# Changing an antibody Fv against a Roseateles glutaredoxin

The antibody covers a largely helical surface of a glutaredoxin from Roseateles, where aromatic rings lie among positively charged side chains beside a short loop. All structures and binding effects described here are computed, not measured.

Target sequence: MNTFRKTWLPLIVVAALAWGAAWGLRSWQAADQASRLQAAVKPGDIVMLSSTTCYFCAKARSWLNAHAVPHRECFIETDAACLAQFQALQAQGTPTFVVRGRRVVGFDREAILAALEP

Starting Fv: VH: EVQLVQSGAEVKKPGASVKVSCKASGYTSTQYYFYWVRQAPGQGLEWIGEIYNLDGDANFNEKFKSRATLTVDTSTSTAYLELSSLRSEDTAVYYCARQDFEPYWGQGTLVTVSS VL: DIQMTQSPSSLSASVGDRVTITCKASQNIKGFLAWFQQKPGKAPKGLIRSADILESGVPSRFSGSGSGTDFTLTISSLQPEDFATYYCQQYYDDPWTFGQGTKVEIK

Backbone model:
Amino acid sequence: MNTFRKTWLPLIVVAALAWGAAWGLRSWQAADQASRLQAAVKPGDIVMLSSTTCYFCAKARSWLNAHAVPHRECFIETDAACLAQFQALQAQGTPTFVVRGRRVVGFDREAILAALEP
Amino acid sequence: EVQLVQSGAEVKKPGASVKVSCKASGYTSTQYYFYWVRQAPGQGLEWIGEIYNLDGDANFNEKFKSRATLTVDTSTSTAYLELSSLRSEDTAVYYCARQDFEPYWGQGTLVTVSS
Amino acid sequence: DIQMTQSPSSLSASVGDRVTITCKASQNIKGFLAWFQQKPGKAPKGLIRSADILESGVPSRFSGSGSGTDFTLTISSLQPEDFATYYCQQYYDDPWTFGQGTKVEIK
């Protein structure tokens, strides 16, 4: 009995600490990404090619708005220029971002930040 | 087949906390949101909040923000809602839903708060 | 927050009737609108997404229309299993909000 508790209890504690550390790292990364985007993005830098059938597009919009990141959104269903741009980029799905003219697939905040670099 | 199975009904006293689980199965996507909705007896639907599985990013209806905690365990595809400082007005059926292509709802968990 | 207002709050109808329910958003939500059906004691069931796209397995008698602020759910020929409460829901921005519901009752 003591051997079982001595063997398994440390493993349970390590697992709990690993989960807490992973959660903390994810939270820090999100806040860091927001701060970096707020510092780097200028009006006109970010265009989201969006769709009303795309739930992740709605979530990307909510995130960008909540962190005051400038962006423009167009909808491929109702905007012929938006659809034309989507097709010209050979985009495979929504959201697709155009960041200073560079294509980013999905709401990938690190890829968006990378596309903002000279 | 896509399924969301929630934990069983709970009876709590005012001031206590409750933690409701929601286990997803049958999905193929690796990126998704869990969201939570409640319905008080005889009332409409009220959105509590949501959580993204990959980074744990959670958003809340302001009404619940101070008392609600959302977590997800990606290894088990299980989402959790914890609601603290319970009041009788929190008596409701709590639903989880998972949104990646089309919404699927759990069966609901009745939480009764009574003294 | 985006407020969703349904009309009517309730209605009585007979099998075979054409039923129309409206939903109005307090601001432009484009086409980010869903419709749900709920029967007593059951979880809501998705009917329509993107204002006009039927979810899998939903009978073709259900249809949705509208964009911007004004949306409509239509049941072309009401069936016995369609007596339920119907909710619209916007998913354009957080918090996601529901209409107050429309109860469809047998006449």

Numbering runs sequentially along each chain. Antibody residues carry VH or VL, and all others belong to the target. Each candidate is compared with the parent, the best design so far.

## VH D55E

Problem: What does lengthening an acid in CDR-H2 do?

Solution: VH D55E is computed to be unfavorable, and the parent stays. VH Asp55 forms a salt bridge with target Arg109. Glutamate keeps the charge, yet the candidate has no reliable pose, so side-chain length may matter here.

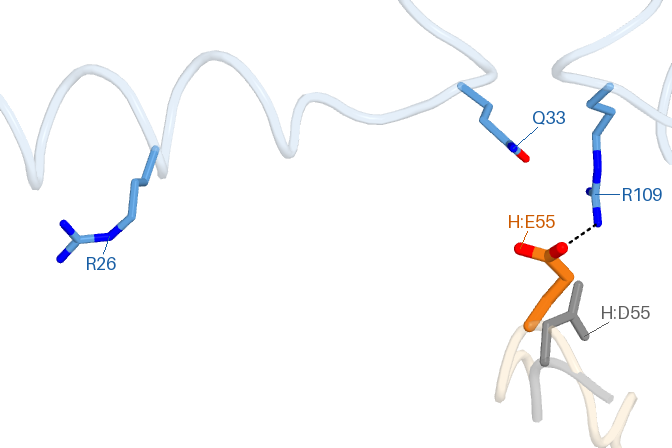
VH D55E near target Arg26, Gln33 and Arg109, with the old side chain gray, the new one orange and target residues blue. In every panel, a dashed line is a polar contact in that particular model; the text goes by what most predictions agree on, which may be fewer bonds.

## VH Y33E and VL R49M

Problem: How does the Fv fare with an acid in CDR-H1 and methionine in the VL framework?

Solution: With VH Y33E and VL R49M, computed binding goes down sharply, and both are dropped. VH Tyr33 rests against target Phe56 and Lys59, while VL Arg49 makes no consistent contact. The candidate cannot be placed confidently. Losing the ring is a plausible cause, though neither change is tested alone.

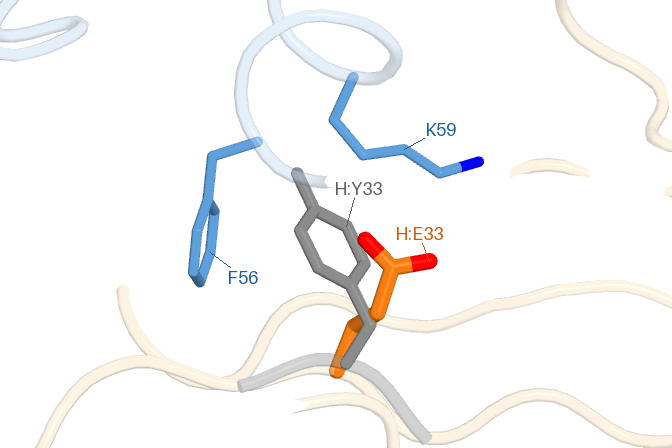
VH Y33E overlaid on the parent's pose, beside target Phe56 and Lys59.

## VH D55L and D100I

Problem: What happens when two aspartates become hydrophobic?

Solution: VH D55L with D100I underperforms badly in silico and is set aside. VH Asp100 only grazes target Tyr55, whereas VH Asp55 pairs with Arg109, which leucine cannot do. That may contribute, but no dependable pose emerges to show it.

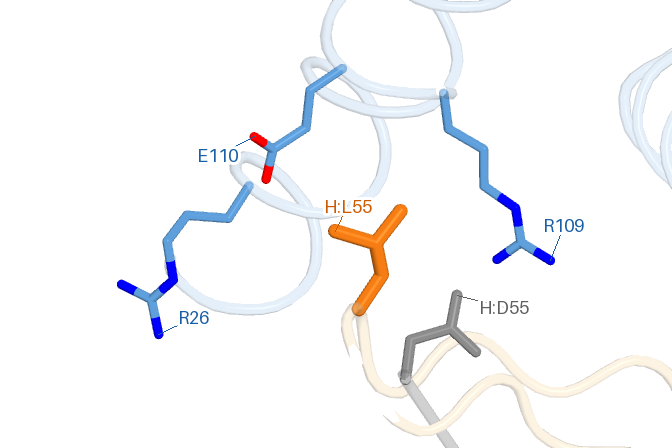
VH D55L near target Arg26, Arg109 and Glu110.

## VH N53D and D55N

Problem: What if the negative charge moves along CDR-H2?

Solution: VH N53D with D55N is expected to hurt, so the parent remains. VH Asn53 has no stable target contact, and asparagine at VH 55 lacks the charge that pairs with Arg109. The pose is uncertain, but the relocated acid apparently does not compensate.

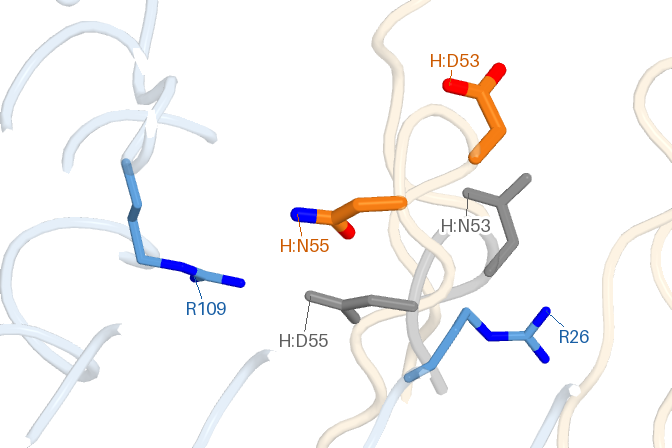
VH N53D and D55N near target Arg26 and Arg109.

## VH Y52R and VL S50P

Problem: What do arginine in CDR-H2 and proline in CDR-L2 do?

Solution: The candidate with VH Y52R and VL S50P is far less likely to bind, by the model, and is discarded. In the parent, VH Tyr52 lies against target Phe56 and VL Ser50 hydrogen-bonds to the Thr52 backbone. Arginine brings positive charge to an already basic surface, and proline has no hydroxyl. Without a trustworthy pose, either could be responsible.

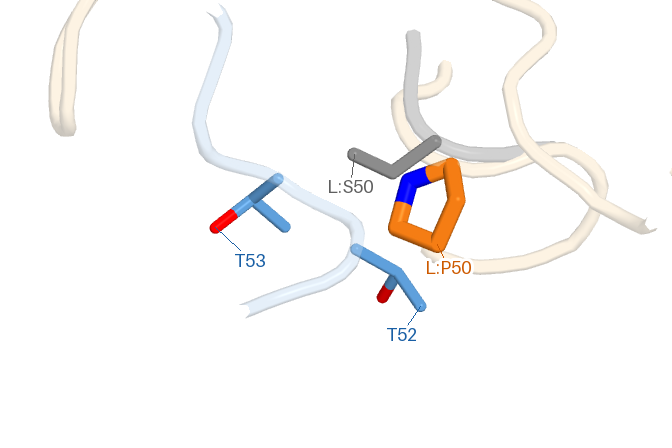
VL S50P beside target Thr52 and Thr53.

## VL Y92W and D94Y

Problem: How does more aromatic bulk in CDR-L3 affect the interface?

Solution: VL Y92W with D94Y outperforms in silico and becomes the parent. VL Trp92 keeps the tyrosine's packing and backbone hydrogen bond with target Arg61, and its larger ring also reaches Phe75. VL Tyr94 gives up the aspartate's salt bridge to Lys59, instead lying against Ser62 and hydrogen-bonding to it through its backbone.

Nearby, VL Asp93 loses its bond to Ser62, while VL Ser50 meets Thr53 and VL Trp96 meets Ala58. Broader packing probably outweighs the lost polar contacts.

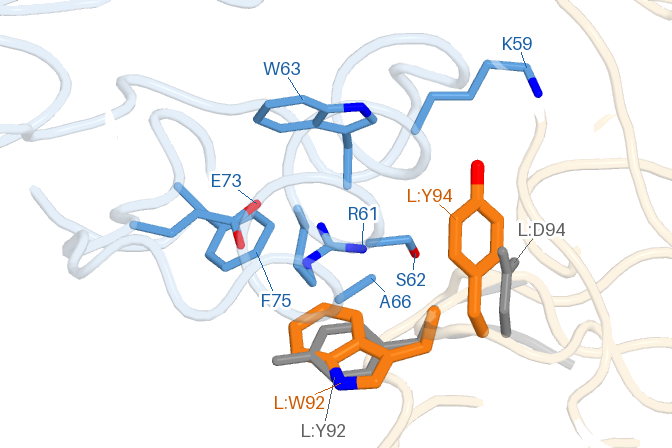
VL Y92W and D94Y among target Lys59, Arg61, Ser62 and Phe75.

## VH Q99I and VL W96D

Problem: What follows from making CDR-H3 more hydrophobic and CDR-L3 more acidic?

Solution: Computed binding goes up with VH Q99I and VL W96D, and both carry forward. VH Ile99 sits against target Tyr55, as glutamine does. VL 96 trades tryptophan's packing on Ala58 and Ser62 for a salt bridge to Lys59, giving that lysine an acidic partner in CDR-L3 again.

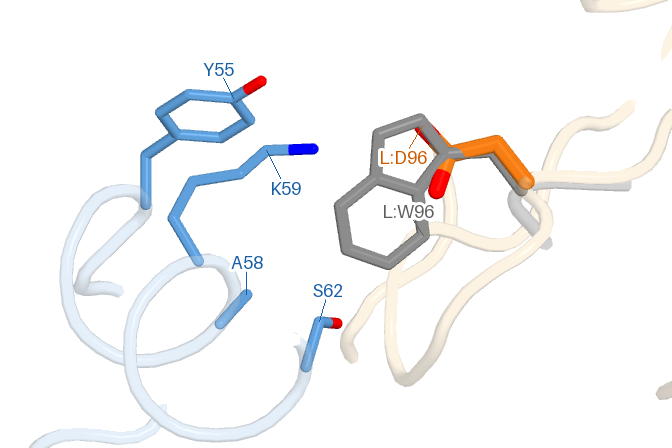
VL W96D near target Tyr55, Ala58, Lys59 and Ser62.

## VH I99Q

Problem: What does returning VH 99 to glutamine do?

Solution: VH I99Q is computed to be favorable, giving a new parent. Both side chains contact target Tyr55, so the contacts do not explain the preference. The reversion does isolate VL W96D as the source of the previous gain.

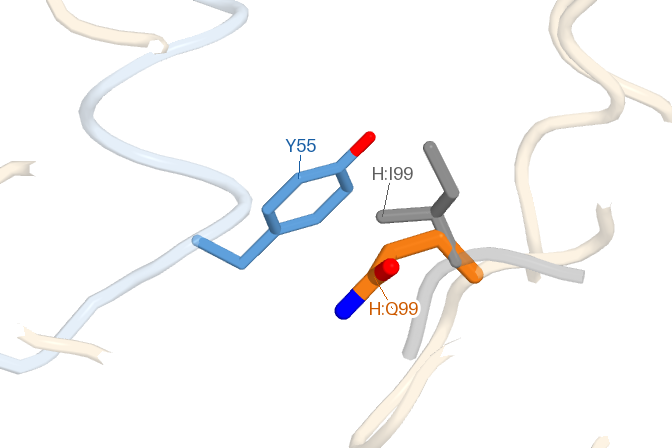
VH I99Q beside target Tyr55.

## VH N59G and VL S50P

Problem: How does glycine in CDR-H2 combine with proline in CDR-L2?

Solution: VH N59G with VL S50P is expected to hurt considerably, and neither is kept. Glycine loses VH Asn59's faint contact with target Trp63 and His67. VL Pro50 touches Thr53 as serine does, but VL Ile53 loses that contact.

Gains elsewhere include a hydrogen bond from VH Glu50 to Tyr55 and packing of VH Tyr52 on Phe56, so contacts alone explain little. Altered loop flexibility may be the cost.

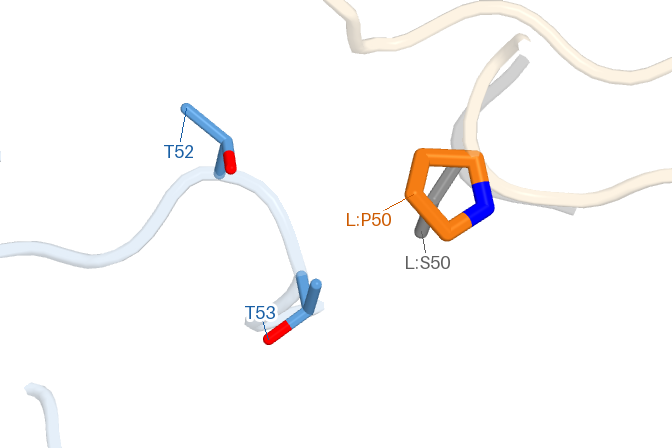
VL S50P next to target Thr52 and Thr53.

## VL D93S

Problem: What does a smaller, neutral residue do at VL 93?

Solution: VL D93S sends computed binding steeply down, and the parent stands. VL Asp93 now hydrogen-bonds to target Asn65, whereas serine merely brushes Ser62. The shorter side chain probably cannot reach Asn65, and losing negative charge near a basic helix may add to the cost.

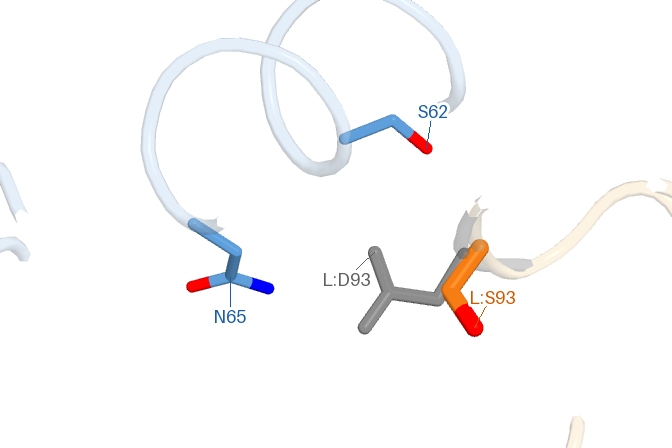
VL D93S near target Ser62 and Asn65.

## VH Y33I and VL D93F

Problem: What happens with hydrophobic replacements in CDR-H1 and CDR-L3?

Solution: VH Y33I with VL D93F is computed to be strongly unfavorable and is not retained. VH Ile33 keeps the tyrosine's contacts with target Tyr55, Phe56 and Lys59. VL Phe93 lies against Arg61 and Asn65 but loses the aspartate's hydrogen bond.

VL Phe32 and VL Tyr91 gain packing, while VH Thr71 leaves Trp23. As with serine, removing the acid at VL 93 may matter, although isoleucine could also contribute.

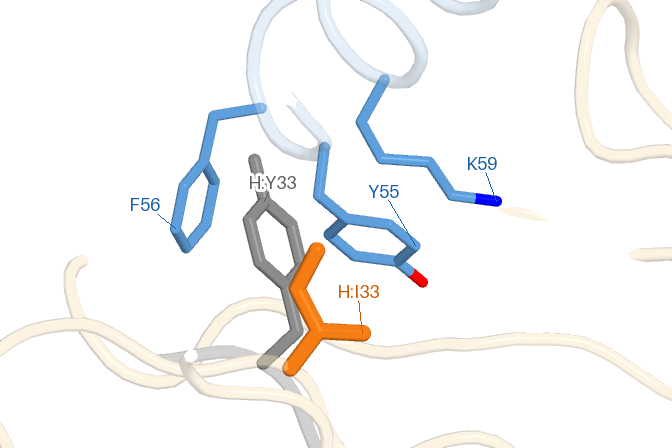
VH Y33I beside target Tyr55, Phe56 and Lys59.

## VH Y33V and VL S50R

Problem: What if VH 33 shrinks while VL 50 grows?

Solution: VH Y33V with VL S50R makes the Fv much less likely to bind, by the model, so the parent is unchanged. No convincing pose is found. Valine may cover target Tyr55, Phe56 and Lys59 less well than tyrosine, and arginine may crowd the loop where serine meets Thr53.

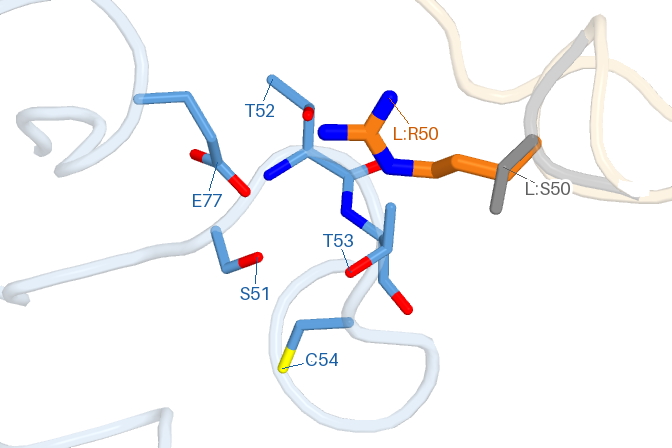
VL S50R overlaid on the parent's pose, near target Ser51, Thr52, Thr53, Cys54 and Glu77.

## VL W92Y and Y94D

Problem: With VL Asp96 present, how do the original residues at VL 92 and 94 fare?

Solution: VL W92Y with Y94D underperforms in silico, so tryptophan and tyrosine stay. VL Tyr92 holds target Arg61 but loses Phe75. VL Asp94 regains the Lys59 salt bridge and, like VL Asp93, hydrogen-bonds to Ser62. Another acid may add little when Lys59 already has VH Glu50 and VL Asp96 as partners.

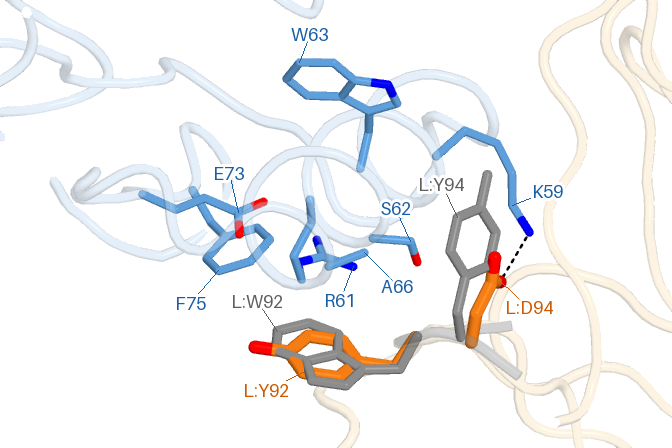
VL W92Y and Y94D among target Lys59, Arg61, Ser62 and Phe75.

## VH E50Y and VL Y94A

Problem: What comes of adding a ring in CDR-H2 and removing one from CDR-L3?

Solution: Computed binding goes far down with VH E50Y and VL Y94A, and both are dropped. VH Tyr50 still touches target Lys59 but cannot form glutamate's salt bridge. VL Ala94 keeps the backbone bond to Ser62 without the ring's packing.

VH Asp57 also loses its hydrogen bond to Trp63 and VH Thr71 leaves Trp23, though VL Asp93 gains a bond to Ser62. Either change could account for the decline.

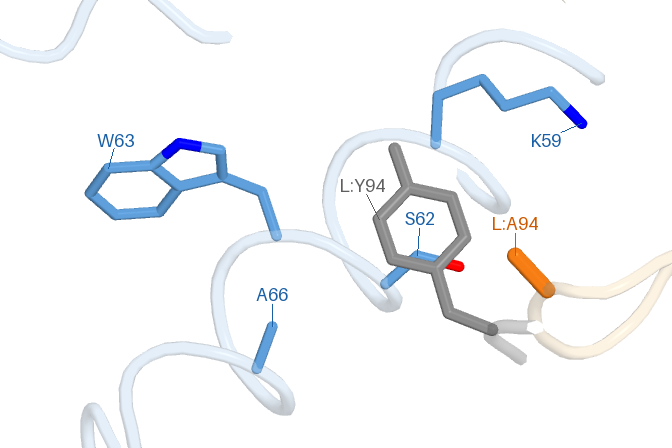
VL Y94A near target Lys59, Ser62, Trp63 and Ala66.

## VH D55S and Q99K

Problem: How does the Fv respond to one fewer acid and one more lysine?

Solution: VH D55S with Q99K is expected to hurt greatly, and the parent is retained. VH Ser55 only skims target Arg109, losing the salt bridge, and VH Asp57 loses its bond to Trp63. VH Lys99 still lies against Tyr55. Both changes make the Fv more positive, which probably suits this basic surface poorly.

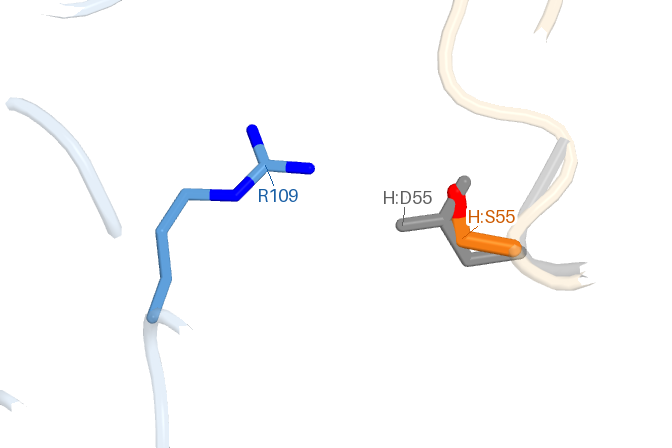
VH D55S beside target Arg109, with the parent overlaid on the candidate's pose.

## The resulting design

The best design is the VH I99Q candidate, which differs from the start only by VL Y92W, D94Y and W96D. It far outperforms the starting Fv in silico, with moderate confidence in its predicted interface.

Final Fv: VH: EVQLVQSGAEVKKPGASVKVSCKASGYTSTQYYFYWVRQAPGQGLEWIGEIYNLDGDANFNEKFKSRATLTVDTSTSTAYLELSSLRSEDTAVYYCARQDFEPYWGQGTLVTVSS VL: DIQMTQSPSSLSASVGDRVTITCKASQNIKGFLAWFQQKPGKAPKGLIRSADILESGVPSRFSGSGSGTDFTLTISSLQPEDFATYYCQQYWDYPDTFGQGTKVEIK

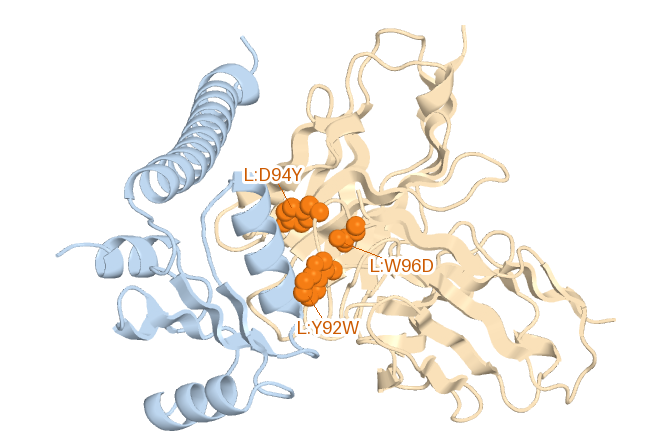
The whole final complex, with the target pale blue, the Fv pale orange and side chains that differ from the start as orange spheres.

## What this target wants from a binder

The predictions favor acids facing the target's basic residues: VH Glu50 and VL Asp96 at Lys59, and VH Asp55 and VH Asp57 at Arg109. They also favor aspartate at VL 93, bonded to Asn65, and glutamine over isoleucine at VH 99, against Tyr55.

Aromatic rings supply much of the modelled packing. VH Tyr33 covers Tyr55, Phe56 and Lys59, VL Trp92 spans Arg61 and Phe75, and VL Tyr94 rests on Ser62. VL Phe32 and VL Tyr91 also contribute contacts but are never varied.

The predictions argue against replacing VH Asp55, even with glutamate, or removing the acid at VL 93. On the weaker evidence of paired changes, they also disfavor losing the ring at VH 33 or the acid at VH 50, placing proline or arginine at VL 50, and adding positive charge to the interface.